The target was small ribosomal subunit protein uS5.

Target sequence: MTGKNQRKSKDSGQERGPRREEKEYDQQIIDIARVTRVMAGGKRMRFRACVVVGNRQGKIGTAMAKGADVTLAVNKAVTKAKNNIMTVPIVNETIPHRVDIKYGAAKILIKPAPKGTGIIAGGAVRVILDLAGVSNAVAKILGTNNKINNVKATFEALRRLKRAEGKKQENIKT

Starting minibinder sequence: QKISPKKLERLLIRLFEFYLKGGKDIFKSLYKKDEDFNEGYDLLKKEYDEKLKEGISPEDFFNKMFKEYFEKFGKEDE

Here is the predicted structure of the unmutated complex.
């Protein structure tokens, strides 16, 4: 229904446009807001949507978009988010190390957790970790409750994650 | 008491996600947690289904519902 493309999908007999591989991206709406837009000639009211998409296998994206109606805003945001994907390093069902991030008024702490812990996180941070496929993590929102800023802060935190480079084996005695 | 504005926003977003995901089984995960939320969702979905039977498109339904929500509760970003 929301997808369109019925008539052309069979046009070439093969799917040159390879985007059929958007397999398994789930999406969640983080926020919908009404925004007033000032233009020459007056003010116009529109909607803004913020979404997160993820495949639960380390791929996640986010975007915002505006539209004259809420469905348009969300559909545009989802399309943009799928074109803005990052990879989250996942190690032992958790993230590799702790990250503290400050993004404007948002302050987010995310840290690894042992298997069996689950995701202990609030708000948008929980949604993002779940869609990324992080099974165990603890996070806290320490600054503003603004959902948009917390999404941005969380993505910035996830970009700072690095896998540990090989490991040293110094001496062992036991 | 009645559904708070925040809970109503969540209901609208959940039903909208149901539509955007092709009408799939979102109910299963909702059903287990919050009876008042689940009852509100069922009522809202019933209204949605009735409006669709009347020929109102899902897009028009959600645009109207979100407009009414924001007009009543006045939440604007920025």
């Amino acid at each position: 229904m929301t997808g369109k493309n019925q008539r052309k999908s069979k046009d070439s007999g093969q799917e040159r446009g390879p985007r059929r591989e958007e397999k398994e991206y789930d999406q969640q709406i983080i926020d919908i807001a009404r925004v007033t837009r000032v233009m020459a000639g007056g003010k116009r009211m529109r909607f803004r949507a913020c979404v997160v998409v993820g495949n639960r296998q380390g791929k996640i994206g986010t975007a915002m978009a505006k539209g004259a109606d809420v469905t348009l805003a969300v559909n545009k945001a989802v399309t943009k988010a799928k074109n803005n994907i990052m990879t989250v390093p996942i190690v032992n069902e958790t993230i590799p190390h702790r990250v503290d991030i400050k993004y404007g008024a948002a302050k987010i702490l995310i840290k690894p957790a042992p298997k069996g812990t689950g995701i202990i996180a609030g708000g948008a941070v929980r949604v993002i970790l779940d869609l990324a496929g992080v099974s165990n993590a603890v996070a806290k929102i320490l600054g503003t409750n603004n959902k948009i800023n917390n999404v941005k802060a969380t993505f910035e935190a996830l970009r700072r994650l690095k896998r540990a480079e090989g490991k040293k084996q110094e001496n062992i005695k036991t | 008491q009645k559904i708070s504005p925040k809970k109503l926003e969540r209901l609208l977003i959940r039903l909208f996600e149901f539509y955007l995901k092709g009408g799939k089984d979102i109910f299963k995960s909702l059903y287990k947690k919050d009876e008042d939320f689940n009852e509100g969702y069922d009522l809202l979905k019933k209204e949605y289904d009735e409006k669709l039977k009347e020929g109102i498109s899902p897009e028009d339904f959600f645009n109207k519902m979100f407009k009414e929500y924001f007009e009543k509760f006045g939440k604007e970003d920025e």

Every structure and effect reported here was computed by a predictive model, and none was measured.

Adding Glu17 to Val and Phe62 to Glu to the binder was predicted to make binding far weaker. Glu17, in helix 1, had hydrogen-bonded to the backbone of target Ile29, while Phe62, in helix 3, had only grazed target Val70. The mutant could not be placed reliably on the target, and neither change could be blamed alone.

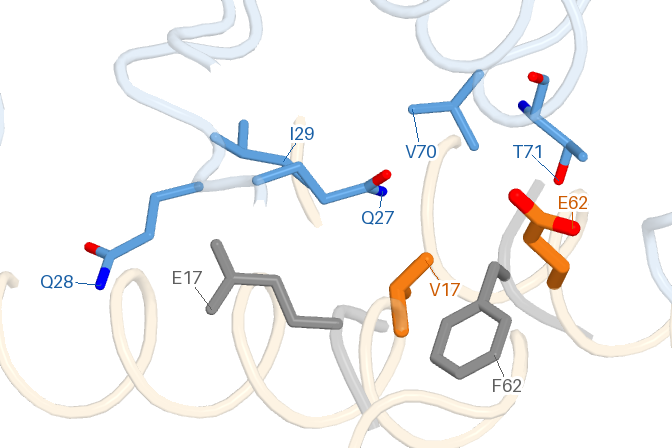
Glu17 to Val and Phe62 to Glu laid onto the earlier pose, with old side chains gray, new ones orange and target residues, including Ile29 and Val70, blue. Here and below, any dashes link polar atoms that lie close in one sampled model; the discussion ignores those that don't recur across predictions.

With Glu9 to Tyr, the modelled interaction was favoured over that of the starting design. The helix 1 glutamate had sat near the negative charge of target Asp31, whereas tyrosine hydrogen-bonded to the backbone of target Ile32. Trading repulsion for a bond probably helped, although binder Asp77 lost its salt bridge to target Arg48. This mutant became the baseline.

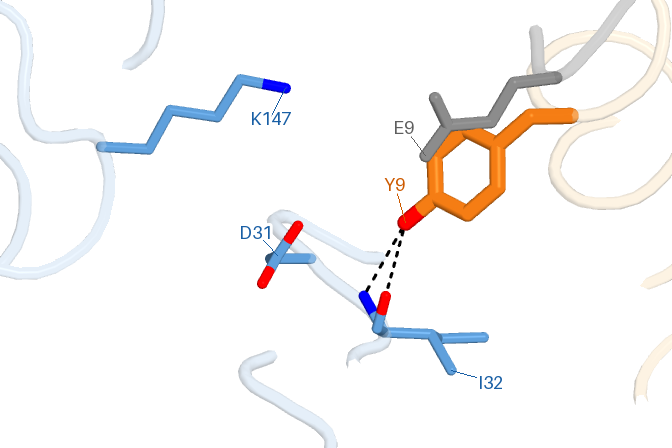
Glu9 to Tyr beside target Asp31, Ile32 and Lys147.

The Gly74 to Asp mutant was expected to bind about as well as the baseline. Either residue at this loop position only brushed target Arg34, so the added charge formed no salt bridge. Binder Glu76 gained packing against target Thr36 without evident benefit, and the change was not kept.

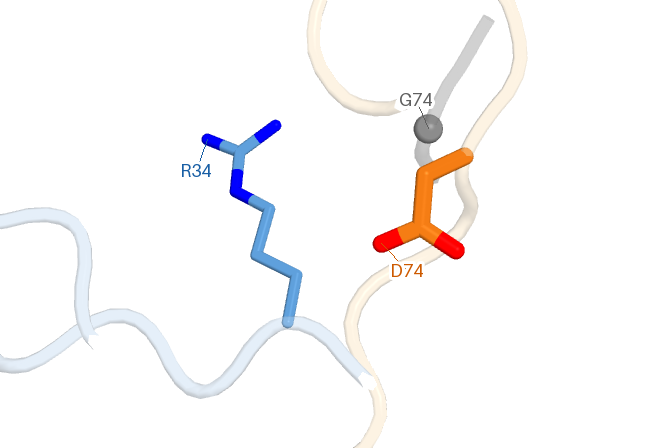
Gly74 to Asp beside target Arg34.

The Phe16 to Gly substitution reduced predicted affinity. From helix 1, the ring had covered target Ile29, Val70, Thr71 and Val74, of which glycine scarcely reached Ile29. Binder Lys21 also lost its salt bridge to target Asp26. Glycine probably left a largely hydrophobic patch uncovered and may have loosened the helix, so Phe16 stayed.

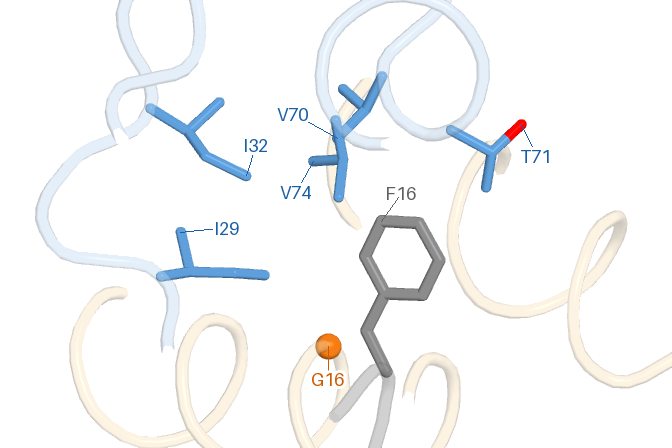
Phe16 to Gly with target Ile29, Ile32, Val70, Thr71 and Val74.

Changing Phe70 to Asn was expected to make binding far weaker. This helix 3 ring had rested against target Ile32, Ala33, Arg34 and Phe47, and its backbone had hydrogen-bonded to Arg34. Asparagine kept only the packing on Arg34, apparently being too small and polar to cover that face of the target's strands. The baseline stood.

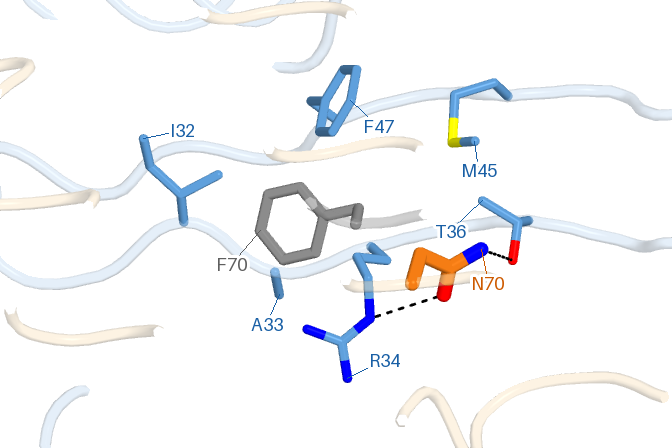
Phe70 to Asn with target Ile32, Ala33, Arg34 and Phe47.

Under Leu20 to Gln and Lys75 to Thr, the computed interaction was disfavoured. Leu20, in helix 1, had met target Gln27 through packing and a backbone hydrogen bond, while glutamine made only glancing contacts. Binder position 75, in a loop, skimmed target Arg34 before and after. That pointed to position 20 without isolating it, and both changes were dropped.

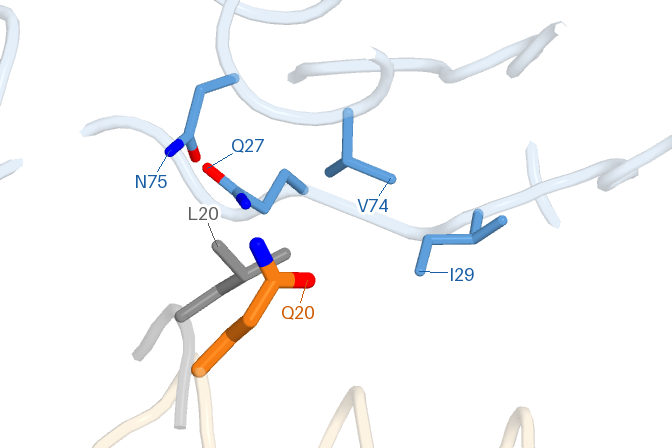
Leu20 to Gln with target Gln27, Ile29, Val74 and Asn75.

The mutant carrying Leu20 to Val and Phe66 to Arg was predicted to bind far worse. Leu20 had lain against target Gln27, and Phe66, in helix 3, against target Ile32 and Val70. A charged arginine would plausibly suit those hydrophobic residues poorly, but no dependable pose emerged and the shorter valine may also have contributed. Neither was kept.

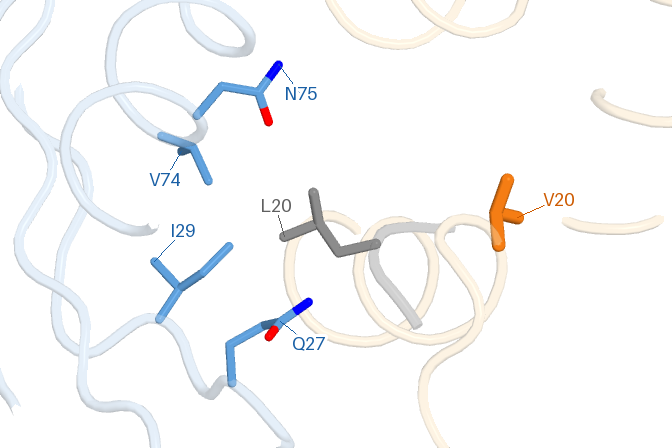
Leu20 to Val laid onto the earlier pose, near target Gln27, Ile29 and Val74.

The Glu76 to Leu substitution was roughly neutral for predicted affinity. Neither side chain held a steady contact with the target from this loop, so the added hydrophobicity seemingly had nothing to act on. The baseline retained Glu76.

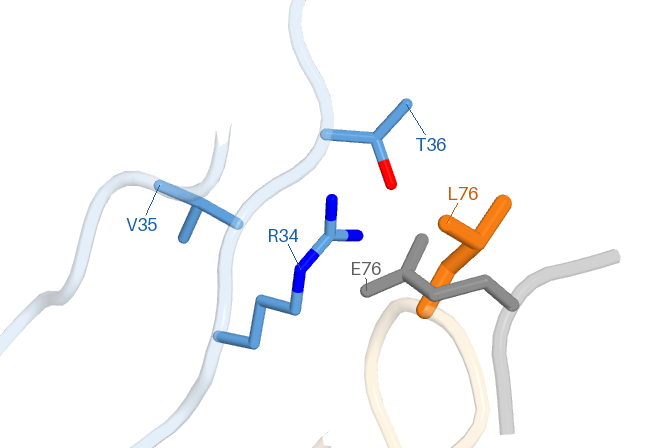
Glu76 to Leu with target Arg34, Val35 and Thr36.

Introducing Glu17 to Asn was predicted to make binding tighter. Like glutamate, asparagine packed against target Gln28 and Ile29 and hydrogen-bonded to the Ile29 backbone, so its own contacts did not explain the gain. Nearby, binder Phe16 reached target Ile32 and binder Lys21 bonded to the backbone of target Gln27, while some other helix 1 packing was lost. The shorter side chain may have let the helix settle differently. This mutant became the baseline.

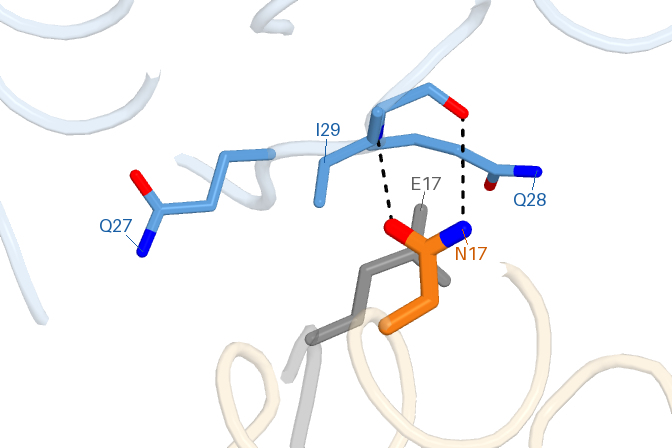
Glu17 to Asn beside target Gln27, Gln28 and Ile29.

With Asn17 to Glu and Phe66 to Asn, the modelled interaction was strongly disfavoured. The first change undid the preceding gain, and the second removed the ring from target Ile32 and Val70. No trustworthy pose resulted. Since earlier designs had docked with Glu17, losing Phe66 was the likelier main cause, though it was never changed alone. The baseline held.

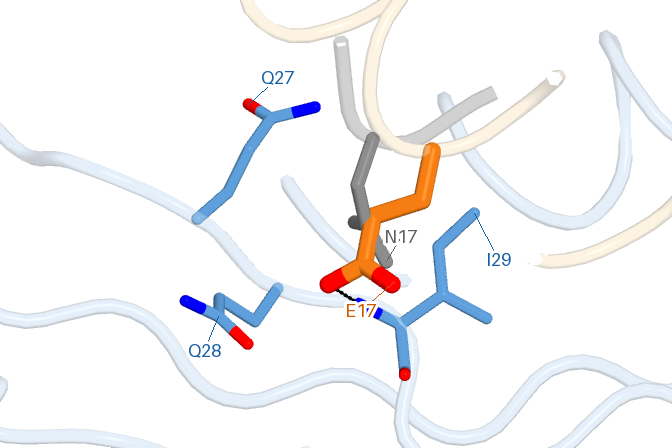
Asn17 to Glu with target Gln27, Gln28 and Ile29.

The mutant combining Phe16 to Glu and Leu20 to His was expected to bind worse. Glutamate kept target Ile29 but lost the ring's contacts with target Ile32, Val70, Thr71 and Val74. Histidine leaned on target Gln27, where leucine had covered target Ile29 and Val74. Polar groups probably suited this hydrophobic patch poorly, but their separate costs were unknown, and neither was carried forward.

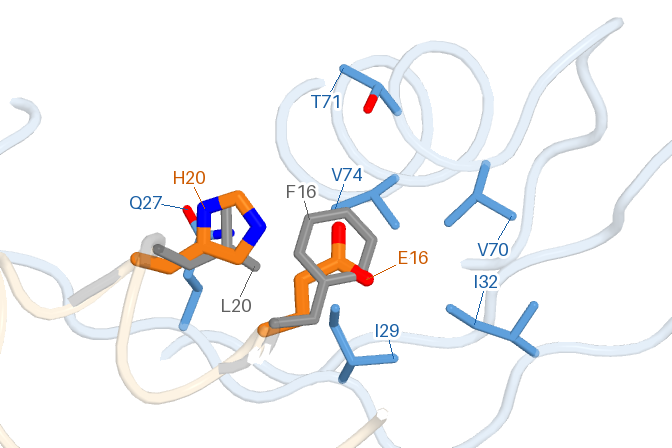
Phe16 to Glu and Leu20 to His with target Gln27, Ile29, Ile32, Val70 and Val74.

Together, Phe16 to Ile and Lys21 to Asn enhanced predicted affinity. Isoleucine packed only against target Ile29, so the ring's wider reach was dispensable in this pairing. Asparagine, also in helix 1, kept lysine's hydrogen bond to the backbone of target Gln27, while shedding both the salt bridge to target Asp26 and a positive charge near target Arg56. Binder Leu20 regained packing on target Gln27. Relief of repulsion may have helped, but neither change was tested alone. Both entered the baseline.

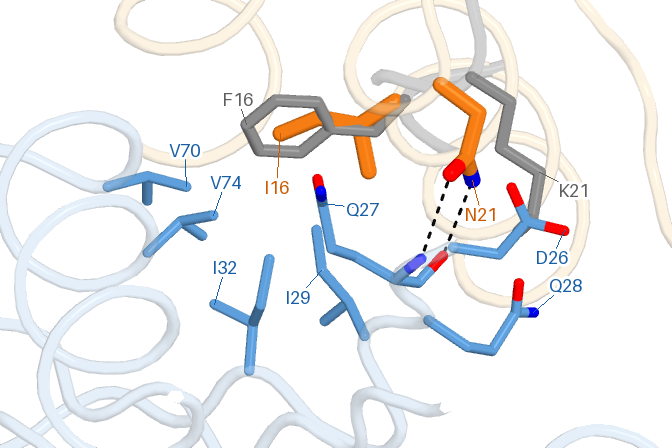
Phe16 to Ile and Lys21 to Asn with target Asp26, Gln27, Ile29 and Val74.

Changing Ile26 to Ser was expected to make little difference to binding. This binder loop residue had packed against target Asp26, whereas serine just skirted target Arg56. A hydrophobic contact with an acidic residue was presumably worth little. Ile26 remained in the baseline.

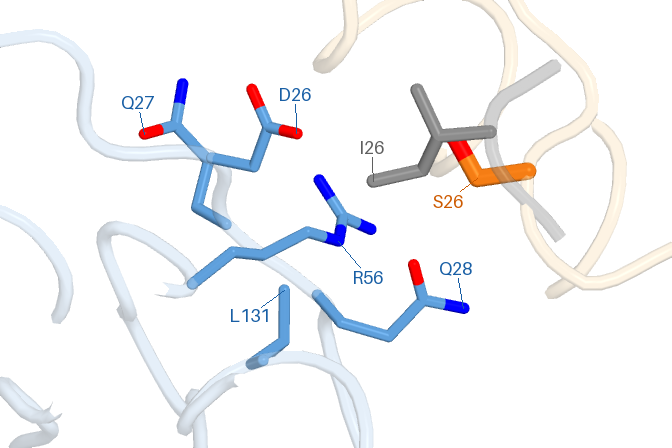
Ile26 to Ser with target Asp26, Gln27, Gln28 and Arg56.

Under Phe27 to Tyr, the computed interaction was disfavoured. From the same binder loop, phenylalanine had nestled against target Gln28, Val127, Asp130 and Leu131, but tyrosine made only marginal contacts. The site may have had no room or bonding partner for the added hydroxyl, and the change was dropped.

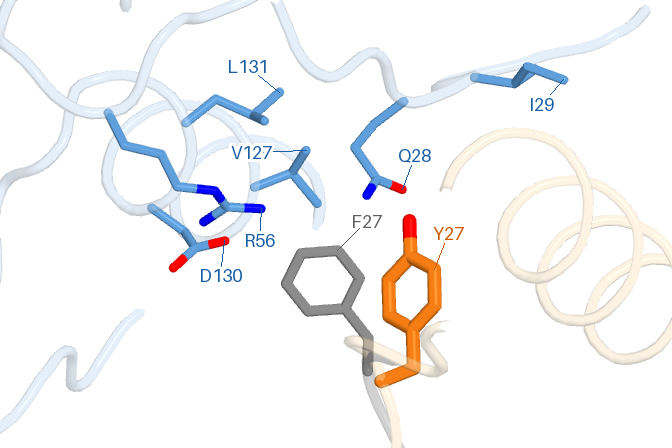
Phe27 to Tyr with target Gln28, Val127, Asp130 and Leu131.

The Asn63 to His mutant was predicted to bind about the same. In helix 3, asparagine had hydrogen-bonded to the backbone of target Val70 and Thr71 and to the Thr71 side chain. Histidine instead bonded to target Asp69 and packed against it and target Phe47. The new contacts apparently offset those lost, and Asn63 stayed.

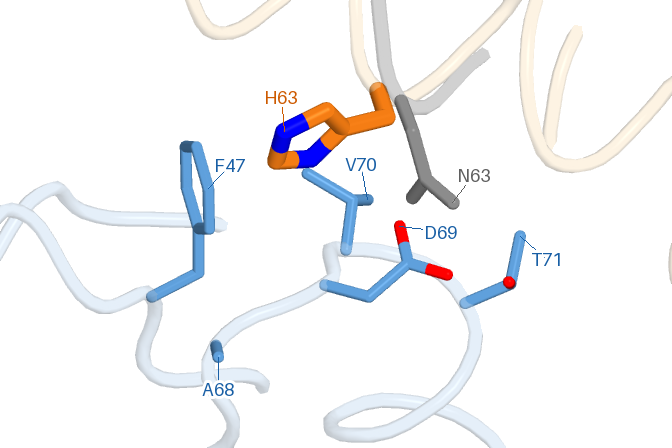
Asn63 to His with target Phe47, Asp69, Val70 and Thr71.

The paired substitutions Phe27 to Leu and Phe70 to Trp reduced predicted affinity. Leucine kept target Gln28 but lost the target helix bearing Val127, Asp130 and Leu131. Tryptophan retained target Ala33, Arg34 and Phe47 but lost target Ile32 and the backbone hydrogen bond to Arg34. Both replacements were hydrophobic, suggesting that shape mattered at one or both sites. Neither was adopted.

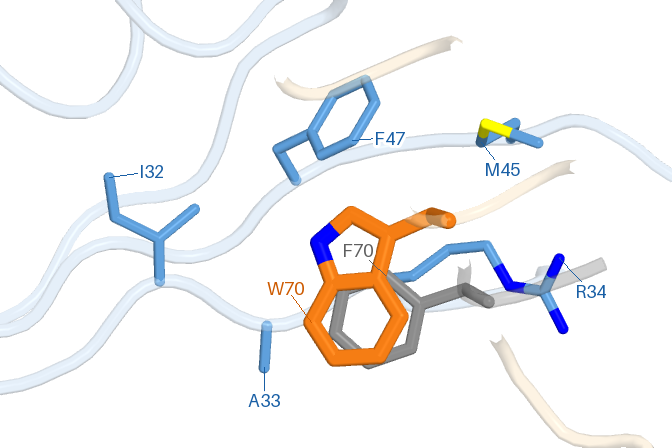
Phe70 to Trp with target Ile32, Ala33, Arg34 and Phe47.

The best design overall carried Glu9 to Tyr, Phe16 to Ile, Glu17 to Asn and Lys21 to Asn. It was predicted to bind far better than the start, with a confidently modelled interface.

Final sequence: QKISPKKLYRLLIRLINFYLNGGKDIFKSLYKKDEDFNEGYDLLKKEYDEKLKEGISPEDFFNKMFKEYFEKFGKEDE

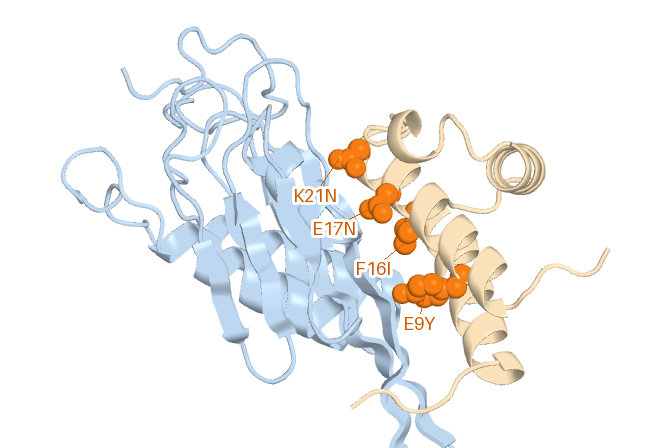
The final complex, with the target pale blue, the binder pale orange and side chains differing from the start as orange spheres.

The predictions favoured a binder whose helix 1 hydrogen-bonded along the backbone of a target strand through uncharged side chains: Tyr9 to target Ile32, Asn17 to target Ile29 and Asn21 to target Gln27. Beside these, they favoured hydrophobic cover for target Ile29 and Val74, with Ile or Phe at binder position 16 and Leu at 20. Phenylalanine was preferred at binder position 27, against target Val127 and Leu131; at 70, against target Ile32 and Phe47; and, on evidence from paired changes only, at 66, against target Ile32 and Val70.

Binder position 63 accepted Asn or His as a hydrogen-bonding partner, and loop positions 26, 74 and 76 were indifferent to the changes tried. The predictions argued against an acidic residue near target Asp31, glycine or polar residues at the hydrophobic positions 16, 20, 66 and 70, and even close relatives of phenylalanine at 27 and possibly 70.